Scientist: The target is a DUF3797 domain-containing protein from Paenibacillaceae: MNALKSVQLMRKYANCKECGNDKVGNGEGALLIEDDIFKRSCKCGWSIEVDENDNPLLNLSIAAWATIGPRKIYEIHDKDDRFFGYVSVNELQKMGYVKRIDHCKKAEEFFNTPDGLAWVKKNRFFIVM

The starting minibinder is: PKLVGEEIFTLSNGKLIPVTIYEIGKSKSNTFSLREIEAKDGIETYEMKFAGRIYRVLVNDKENPDKIPMNDLPETVAFIVEFLKKLMQ

Co-folded model of the target and the binder:
């Protein structure tokens, strides 16, 4: 990563966006800058991964979809193919990101934006009832 | 490990940051990288890659003996990078 851009990202993400903690190390959080990846995490569970231009690097993917009664859901996986949670397709349809459940590219692009990631984290569920 | 410098940087808030820098290797990549190794007894130890070289950087922050505050780290790193650039001239 460019050194000047790295310093700019460190300033931008100095404080945790969730709890305000400005410490790293010794279990308080982490900072890692390697290749084209800036990672910042907090003990509270907040984290961010961006490139040198502040573009998100989360590769959230839709691994599966299902219709369970009136509910339509997406199963979301992270970049390591680990379960990240379920989201309502019905809500994504209301937001204009999905027309058909099997045409998920626009929704997947949304999940990999800062606003989309925040929406997924806020609205995900782990158990289908 | 080769001692590269022992510097005291003055941050914009007036804080003095003693820094010791060792060269410990070479890298094929000349991109910047930074990783925390440990934080102990007021000393933060980092591995830094810059301009094809690998450095171990010891940052002494007596005001925060267990953890470095992210509000001071960006300026400290900027000073280290400028110091290394001058050595390479």
């Amino acid at each position: 990563m460019n050194a000047l851009k790295s310093v700019q990202l460190m300033r931008k993400y100095a404080n945790c966006k969730e709890c305000g903690n400005d410490k790293v190390g010794n279990g308080e959080g982490a900072l890692l800058i390697e290749d084209d990846i800036f990672k910042r995490s907090c003990k509270c569970g907040w984290s961010i991964e961006v490139d040198e231009n502040d573009n998100p690097l989360l590769n959230l993917s839709i691994a599966a979809w299902a219709t369970i009664g009136p509910r339509k859901i997406y199963e979301i996986h992270d970049k390591d193919d680990r379960f990240f949670g379920y989201v309502s397709v019905n809500e994504l349809q209301k937001m204009g990101y999905v027309k058909r459940i099997d045409h998920c590219k626009k929704a997947e692009e949304f999940f990999n934006t800062p606003d989309g990631l925040a929406w997924v984290k806020k609205n995900r569920f782990f158990i289908v009832m | 490990p080769k001692l590269v410098g022992e510097e005291i940087f003055t941050l914009s808030n007036g804080k003095l940051i003693p820094v010791t820098i060792y060269e410990i290797g070479k890298s094929k990549s000349n991109t910047f990288s930074l990783r925390e190794i440990e934080a102990k007894d007021g000393i933060e130890t980092y591995e830094m890659k810059f301009a094809g070289r690998i450095y171990r950087v010891l940052v002494n922050d007596k005001e925060n003996p267990d953890k470095i505050p992210m509000n001071d780290l960006p300026e400290t790193v900027a000073f280290i990078v400028e110091f290394l650039k001058k050595l390479m001239q």

How does it sit?

Colleague: Every structure and outcome here is computed, not measured. Binder Leu34 pairs its strand backbone with target Ile33, while nearby binder Phe32 lies against target Ala3, Ser6 and Ile33. On the binder's helix, Met70 nestles among target Ala14, Asp22, Val24 and Leu31, and the following turns run along the target helix bearing Ala3, Val7 and Met10.

Scientist: What does Phe32Arg/Leu34Trp/Phe50Trp/Met70Asn do to the binder in the first round?

Colleague: It ranks far worse, and no reliable binding arrangement emerges. Two nonpolar contact residues become charged or polar and two grow bulkier, which may spoil the fit, but none can be blamed alone.

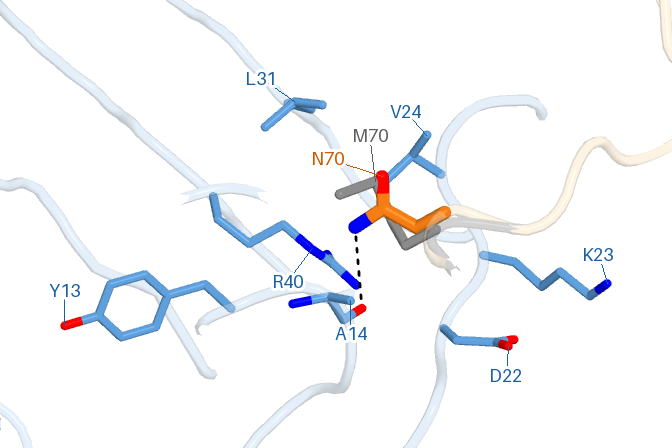
Met70Asn, old side chain gray and new orange, is shown with target residues including Ala14, Val24 and Leu31 in blue. Here and below, any dashes link polar atoms that lie close in one sampled model; some don't hold up in repeat predictions, and the text doesn't count them.

Scientist: And Asp66Gln/Ile68Trp/Met70Asn/Glu75Tyr?

Colleague: Predicted affinity decreases sharply, again without a dependable pose. Of the replaced residues, only Met70 had substantial target contacts, making its loss the likeliest cause.

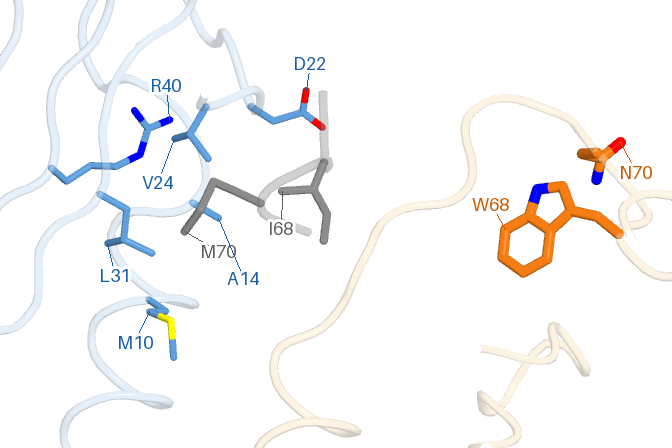
Met70Asn and Ile68Trp are overlaid on the earlier pose, with target Met10, Ala14 and Val24.

Scientist: What about Phe32Tyr/Glu36Tyr/Pro69Asn/Met70Leu?

Colleague: That is computed to be strongly unfavorable. Tyr32 hydrogen-bonds to target Ser6 but loses the backbone bond to target Met1. Tyr36 gives up a hydrogen bond to target Gly25, and Leu70 reaches target Arg40 instead of Leu31. These losses may outweigh the added contacts.

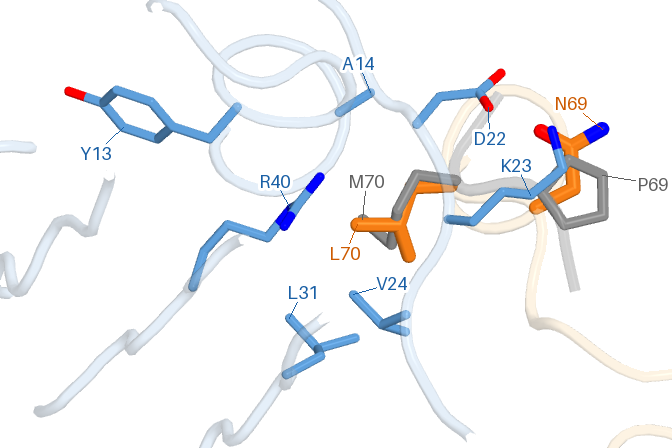
Met70Leu and Pro69Asn appear with target Lys23, Leu31 and Arg40.

Scientist: How does Thr31Lys fare?

Colleague: Predicted affinity increases, making this the running best. Threonine in this binder loop only grazed target Met1. The longer, positively charged lysine forms a salt bridge with target Asp36, which probably explains the gain.

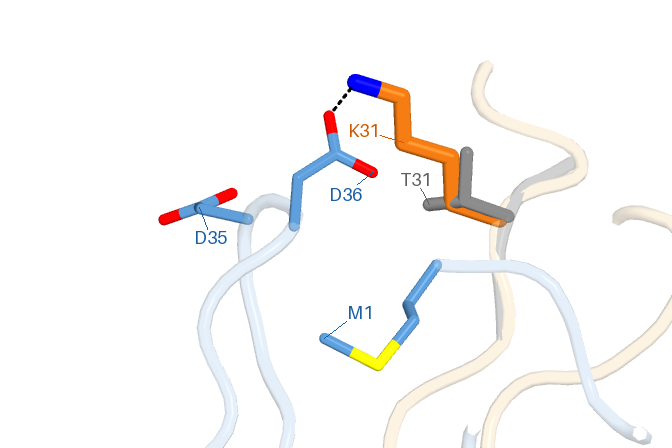
Thr31Lys is shown beside target Met1, Asp35 and Asp36.

Scientist: And Asp66Phe on that background?

Colleague: It ranks worse. The backbone of binder Asp66 was hydrogen-bonded to target Asn26, whereas phenylalanine finds no lasting partner. The loop seems to shift without giving the ring anywhere to settle.

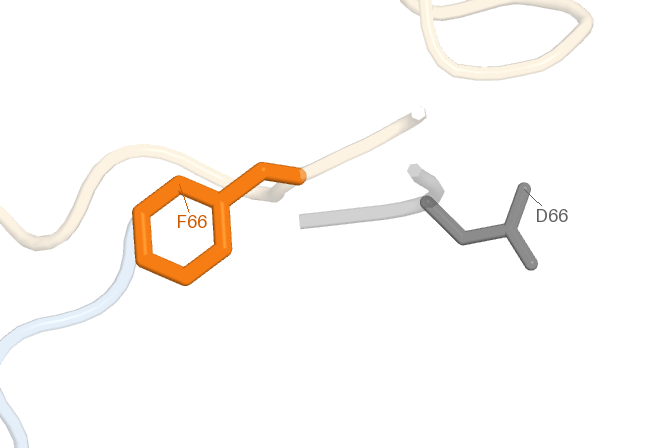
Asp66Phe is shown with the old binder overlaid on the new pose and no target residue close enough to draw.

Scientist: What comes of Pro69Ser/Pro74Ala?

Colleague: The pair is computed to be favorable and is carried forward. Ser69 rests against target Lys23, which proline only brushed. Ala74 keeps target Met10 but loses Arg11, and some hydrogen bonds disappear elsewhere. Proline restricts the backbone and lacks the amide hydrogen used in helical bonding, so the benefit may lie in backbone geometry.

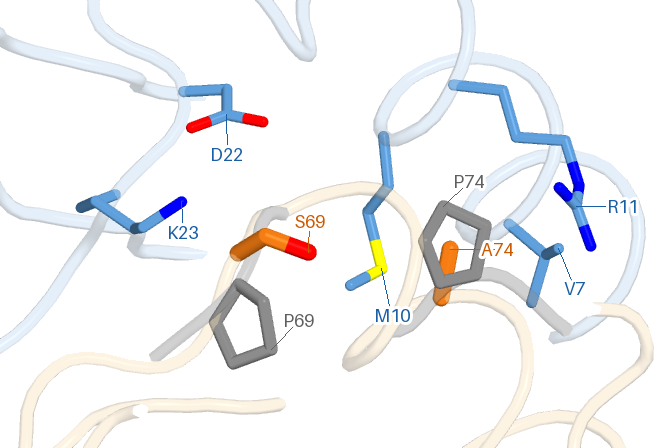
Pro74Ala and Pro69Ser appear with target Met10, Arg11 and Lys23.

Scientist: And Phe32Arg/Glu36Leu/Ala39Leu/Glu75Lys?

Colleague: This ranks far worse, with no trustworthy placement on the target. Phe32 had covered target Asn2, Ala3, Ser6 and Ile33, a patch plausibly ill-suited to a charge, though the other substitutions may contribute.

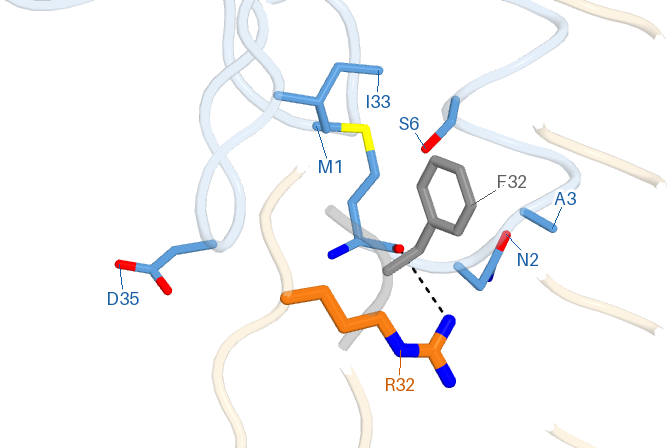
Phe32Arg is drawn with target Ala3, Ser6 and Ile33.

Scientist: How about Leu34Phe/Glu44Ile/Asp66Gly/Asn71Gln?

Colleague: It ranks better and becomes the running best. Phe34 keeps the backbone pairing with target Ile33 and meets target Leu31 in place of Met10. Gln71, longer than asparagine, lies against target Arg11 and Ala14 and hydrogen-bonds to that arginine's backbone. Ile44 and Gly66 hardly engage the target, so Phe34 and Gln71 are the likelier contributors, although neither is isolated.

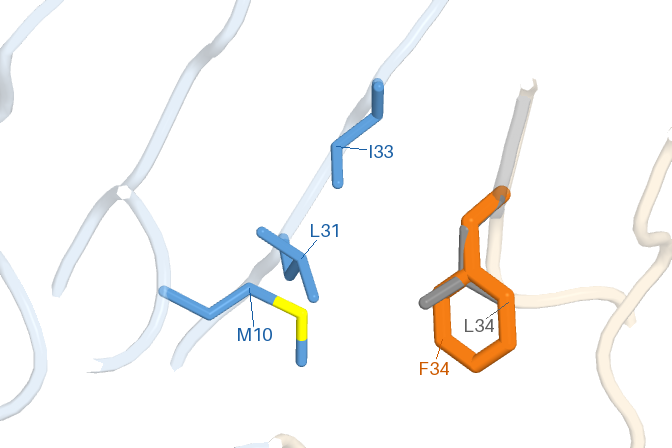
Leu34Phe appears beside target Met10, Leu31 and Ile33.

Scientist: What does Ala39Tyr/Ile68Tyr do?

Colleague: Predicted affinity decreases. The rings add contact with target Gly25 and Val24, but binder Glu36 lets go of target Gly25 and Asn26, and binder Lys67 leaves target Glu28. Extra bulk may displace neighbors from this target loop.

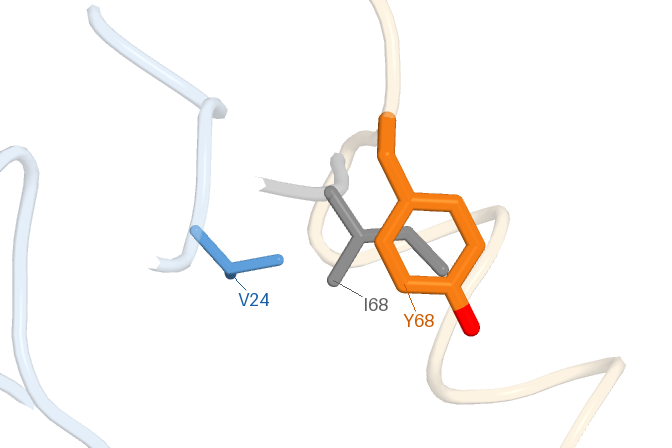
Ile68Tyr is shown with target Val24.

Scientist: And the round with Phe32Gln/Phe50Trp/Lys67Glu/Glu75Asn?

Colleague: It is computed to be highly unfavorable. Gln32 makes new hydrogen bonds but loses the ring's contacts with target Ser6 and Ile33, while Trp50 comes away from target Ala3. Asn75 bonds to target Arg11, yet the polar gains apparently cannot replace the lost packing.

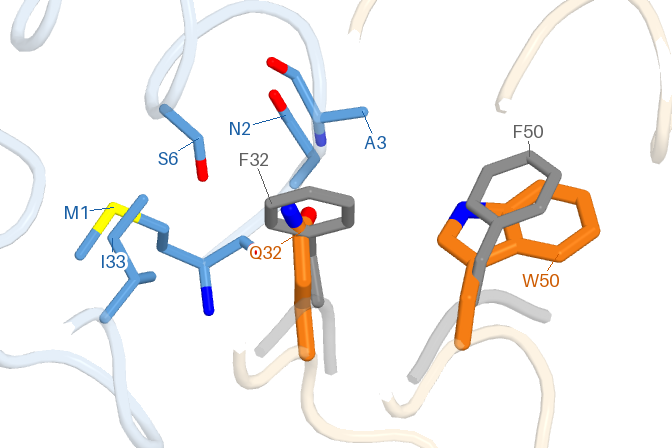
Phe32Gln and Phe50Trp are drawn with target Ala3, Ser6 and Ile33.

Scientist: What about Phe34Leu/Gly66Asn/Ile68Leu/Glu82Lys?

Colleague: That variant ranks worse. Leu34 retains target Ile33 but misses Leu31, consistent with a benefit from the larger ring. New contacts from Asn66 to target Lys23 and from Leu68 to target Val24 seem not to compensate, and Lys82 stays clear of the interface.

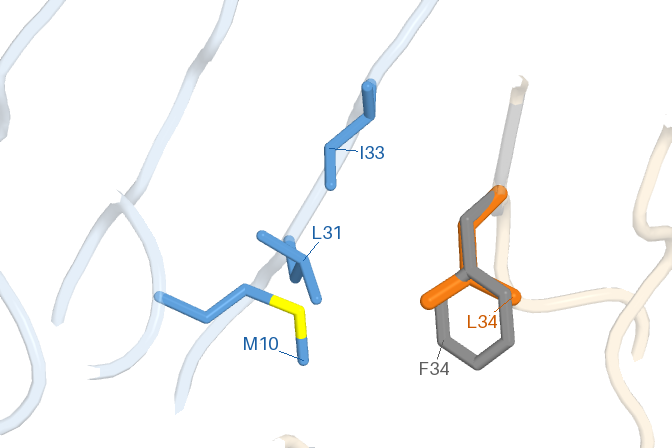
Phe34Leu appears with target Met10, Leu31 and Ile33.

Scientist: And Glu36Leu/Ile44Ser/Gly66Leu/Lys67Gln?

Colleague: There is a decrease in predicted affinity. Leucine's side chain cannot reproduce the hydrogen bond from Glu36 to the backbone of target Asn26, which may matter. Leu66 now touches that asparagine, while Gln67 trades the target's acidic Glu28 for its Lys23.

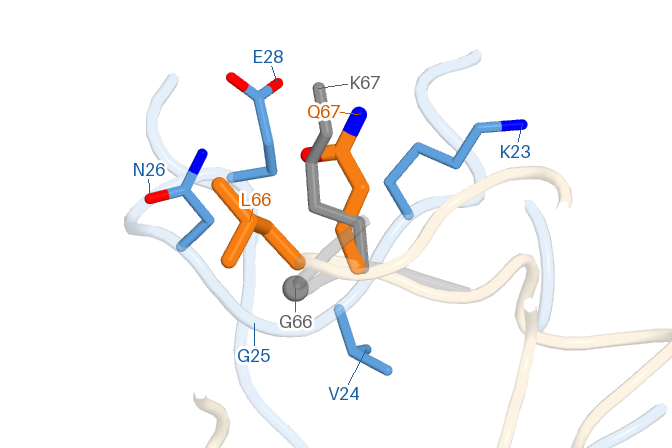
Lys67Gln and Gly66Leu are shown with target Lys23, Asn26 and Glu28.

Scientist: How does Phe34Tyr/Phe50Val/Lys67Glu/Leu73Pro compare?

Colleague: It ranks far worse. Tyr34 preserves the old contacts, but Val50 loses target Ala3, Glu67 brings a like charge near target Glu28, and Pro73 largely withdraws from target Met10. Repulsion and a proline-distorted helix are both plausible causes.

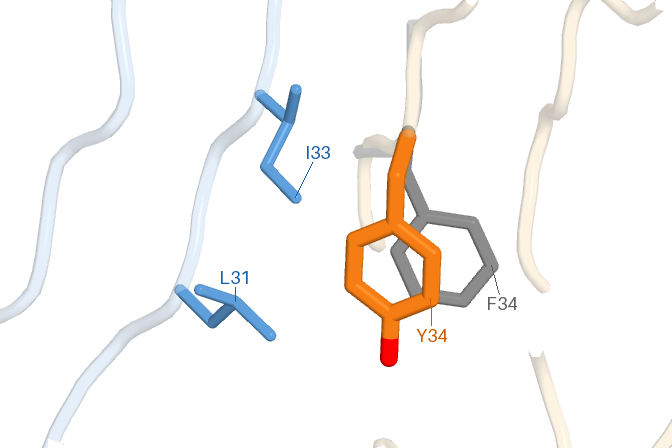
Phe34Tyr appears beside target Leu31 and Ile33, with the old binder overlaid on the new pose.

Scientist: And Met70Arg/Leu73Met?

Colleague: The pair is computed to be unfavorable. Arg70 gains a hydrogen bond to the backbone of target Lys23, but loses target Met10 and Leu31 and sits near the target's positive Arg40. Those costs probably exceed what Met73 gains by reaching target Val24.

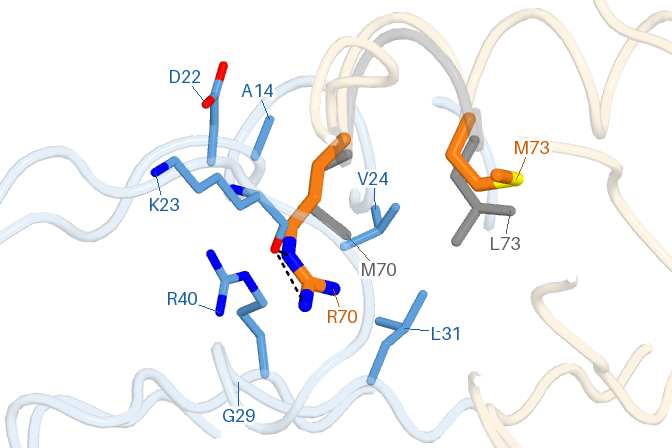
Met70Arg and Leu73Met are drawn with target Val24, Leu31 and Arg40.

Scientist: What happens with Phe32Leu/Leu58Glu/Lys67Val/Gln71Ser?

Colleague: Predicted affinity is essentially unchanged, so the running best stays. Leu32 keeps target Met1, Ala3 and Ile33, Val67 still meets target Glu28, and Glu58 lies outside the interface. Ser71 loses the bond to target Arg11, and the contacts don't clearly explain why no net penalty follows.

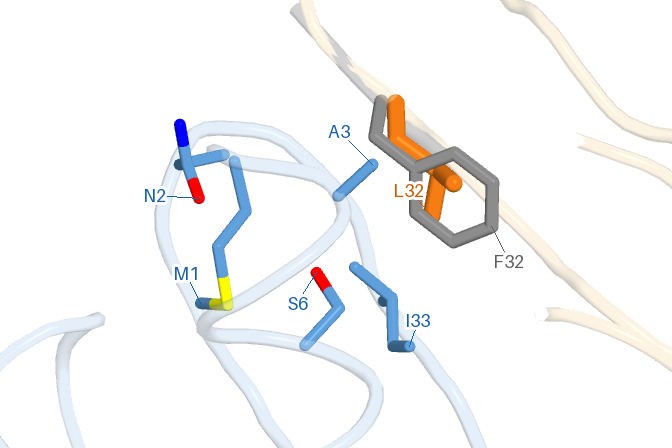
Phe32Leu is shown with target Met1, Ala3 and Ile33.

Scientist: And Gly66Phe/Lys67Ala/Glu75Tyr/Val77Met?

Colleague: It ranks worse, although Phe66, Tyr75 and Met77 add packing against target Asn26, Arg11 and Met10, respectively. Ala67 removes a positive charge beside target Glu28, and binder Lys31 loses target Asp35, but the cause remains unclear.

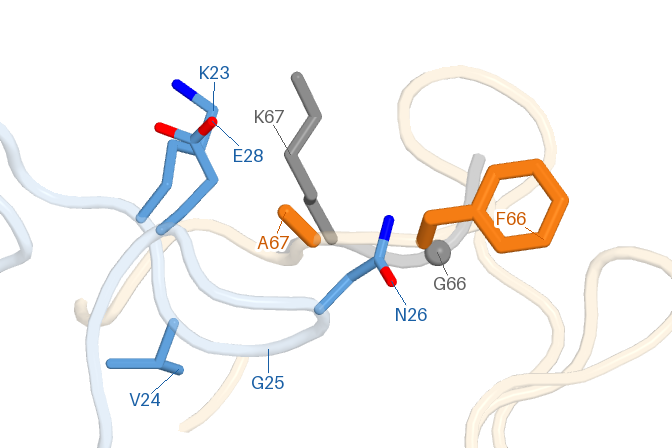
Lys67Ala and Gly66Phe appear with target Asn26 and Glu28.

Scientist: Which design is best overall?

Colleague: The one carrying Thr31Lys/Leu34Phe/Glu44Ile/Asp66Gly/Pro69Ser/Asn71Gln/Pro74Ala. It ranks far better than the start, with a confidently predicted interface. Its sequence is: PKLVGEEIFTLSNGKLIPVTIYEIGKSKSNKFSFREIEAKDGIITYEMKFAGRIYRVLVNDKENPGKISMQDLAETVAFIVEFLKKLMQ

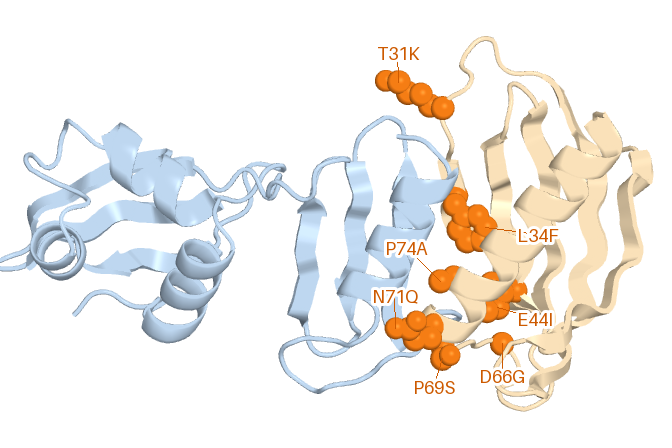
The whole complex shows the target in pale blue and the binder in pale orange, with side chains that differ from the start as orange spheres.

Scientist: So what does this target want from a binder?

Colleague: The predictions favor a nonpolar core built around backbone pairing with target Ile33. On the binder, that means phenylalanine or perhaps leucine at 32, phenylalanine at 34 for target Leu31 and at 50 for target Ala3, and methionine at 70 among target Met10, Ala14, Val24 and Leu31.

Around the edge, they favor binder Lys31 opposite target Asp36, the only gain traced to a single substitution. The other preferences are inferred from combinations, including binder Glu36 bonding to target Asn26 and, less certainly, binder Gln71 bonding to target Arg11.

They argue against polar or charged residues at binder positions 32 and 70, a negative charge at 67, prolines at 69, 73 or 74, and bulky side chains at 39, 66 or 68, where extra contacts do not bring a higher predicted affinity.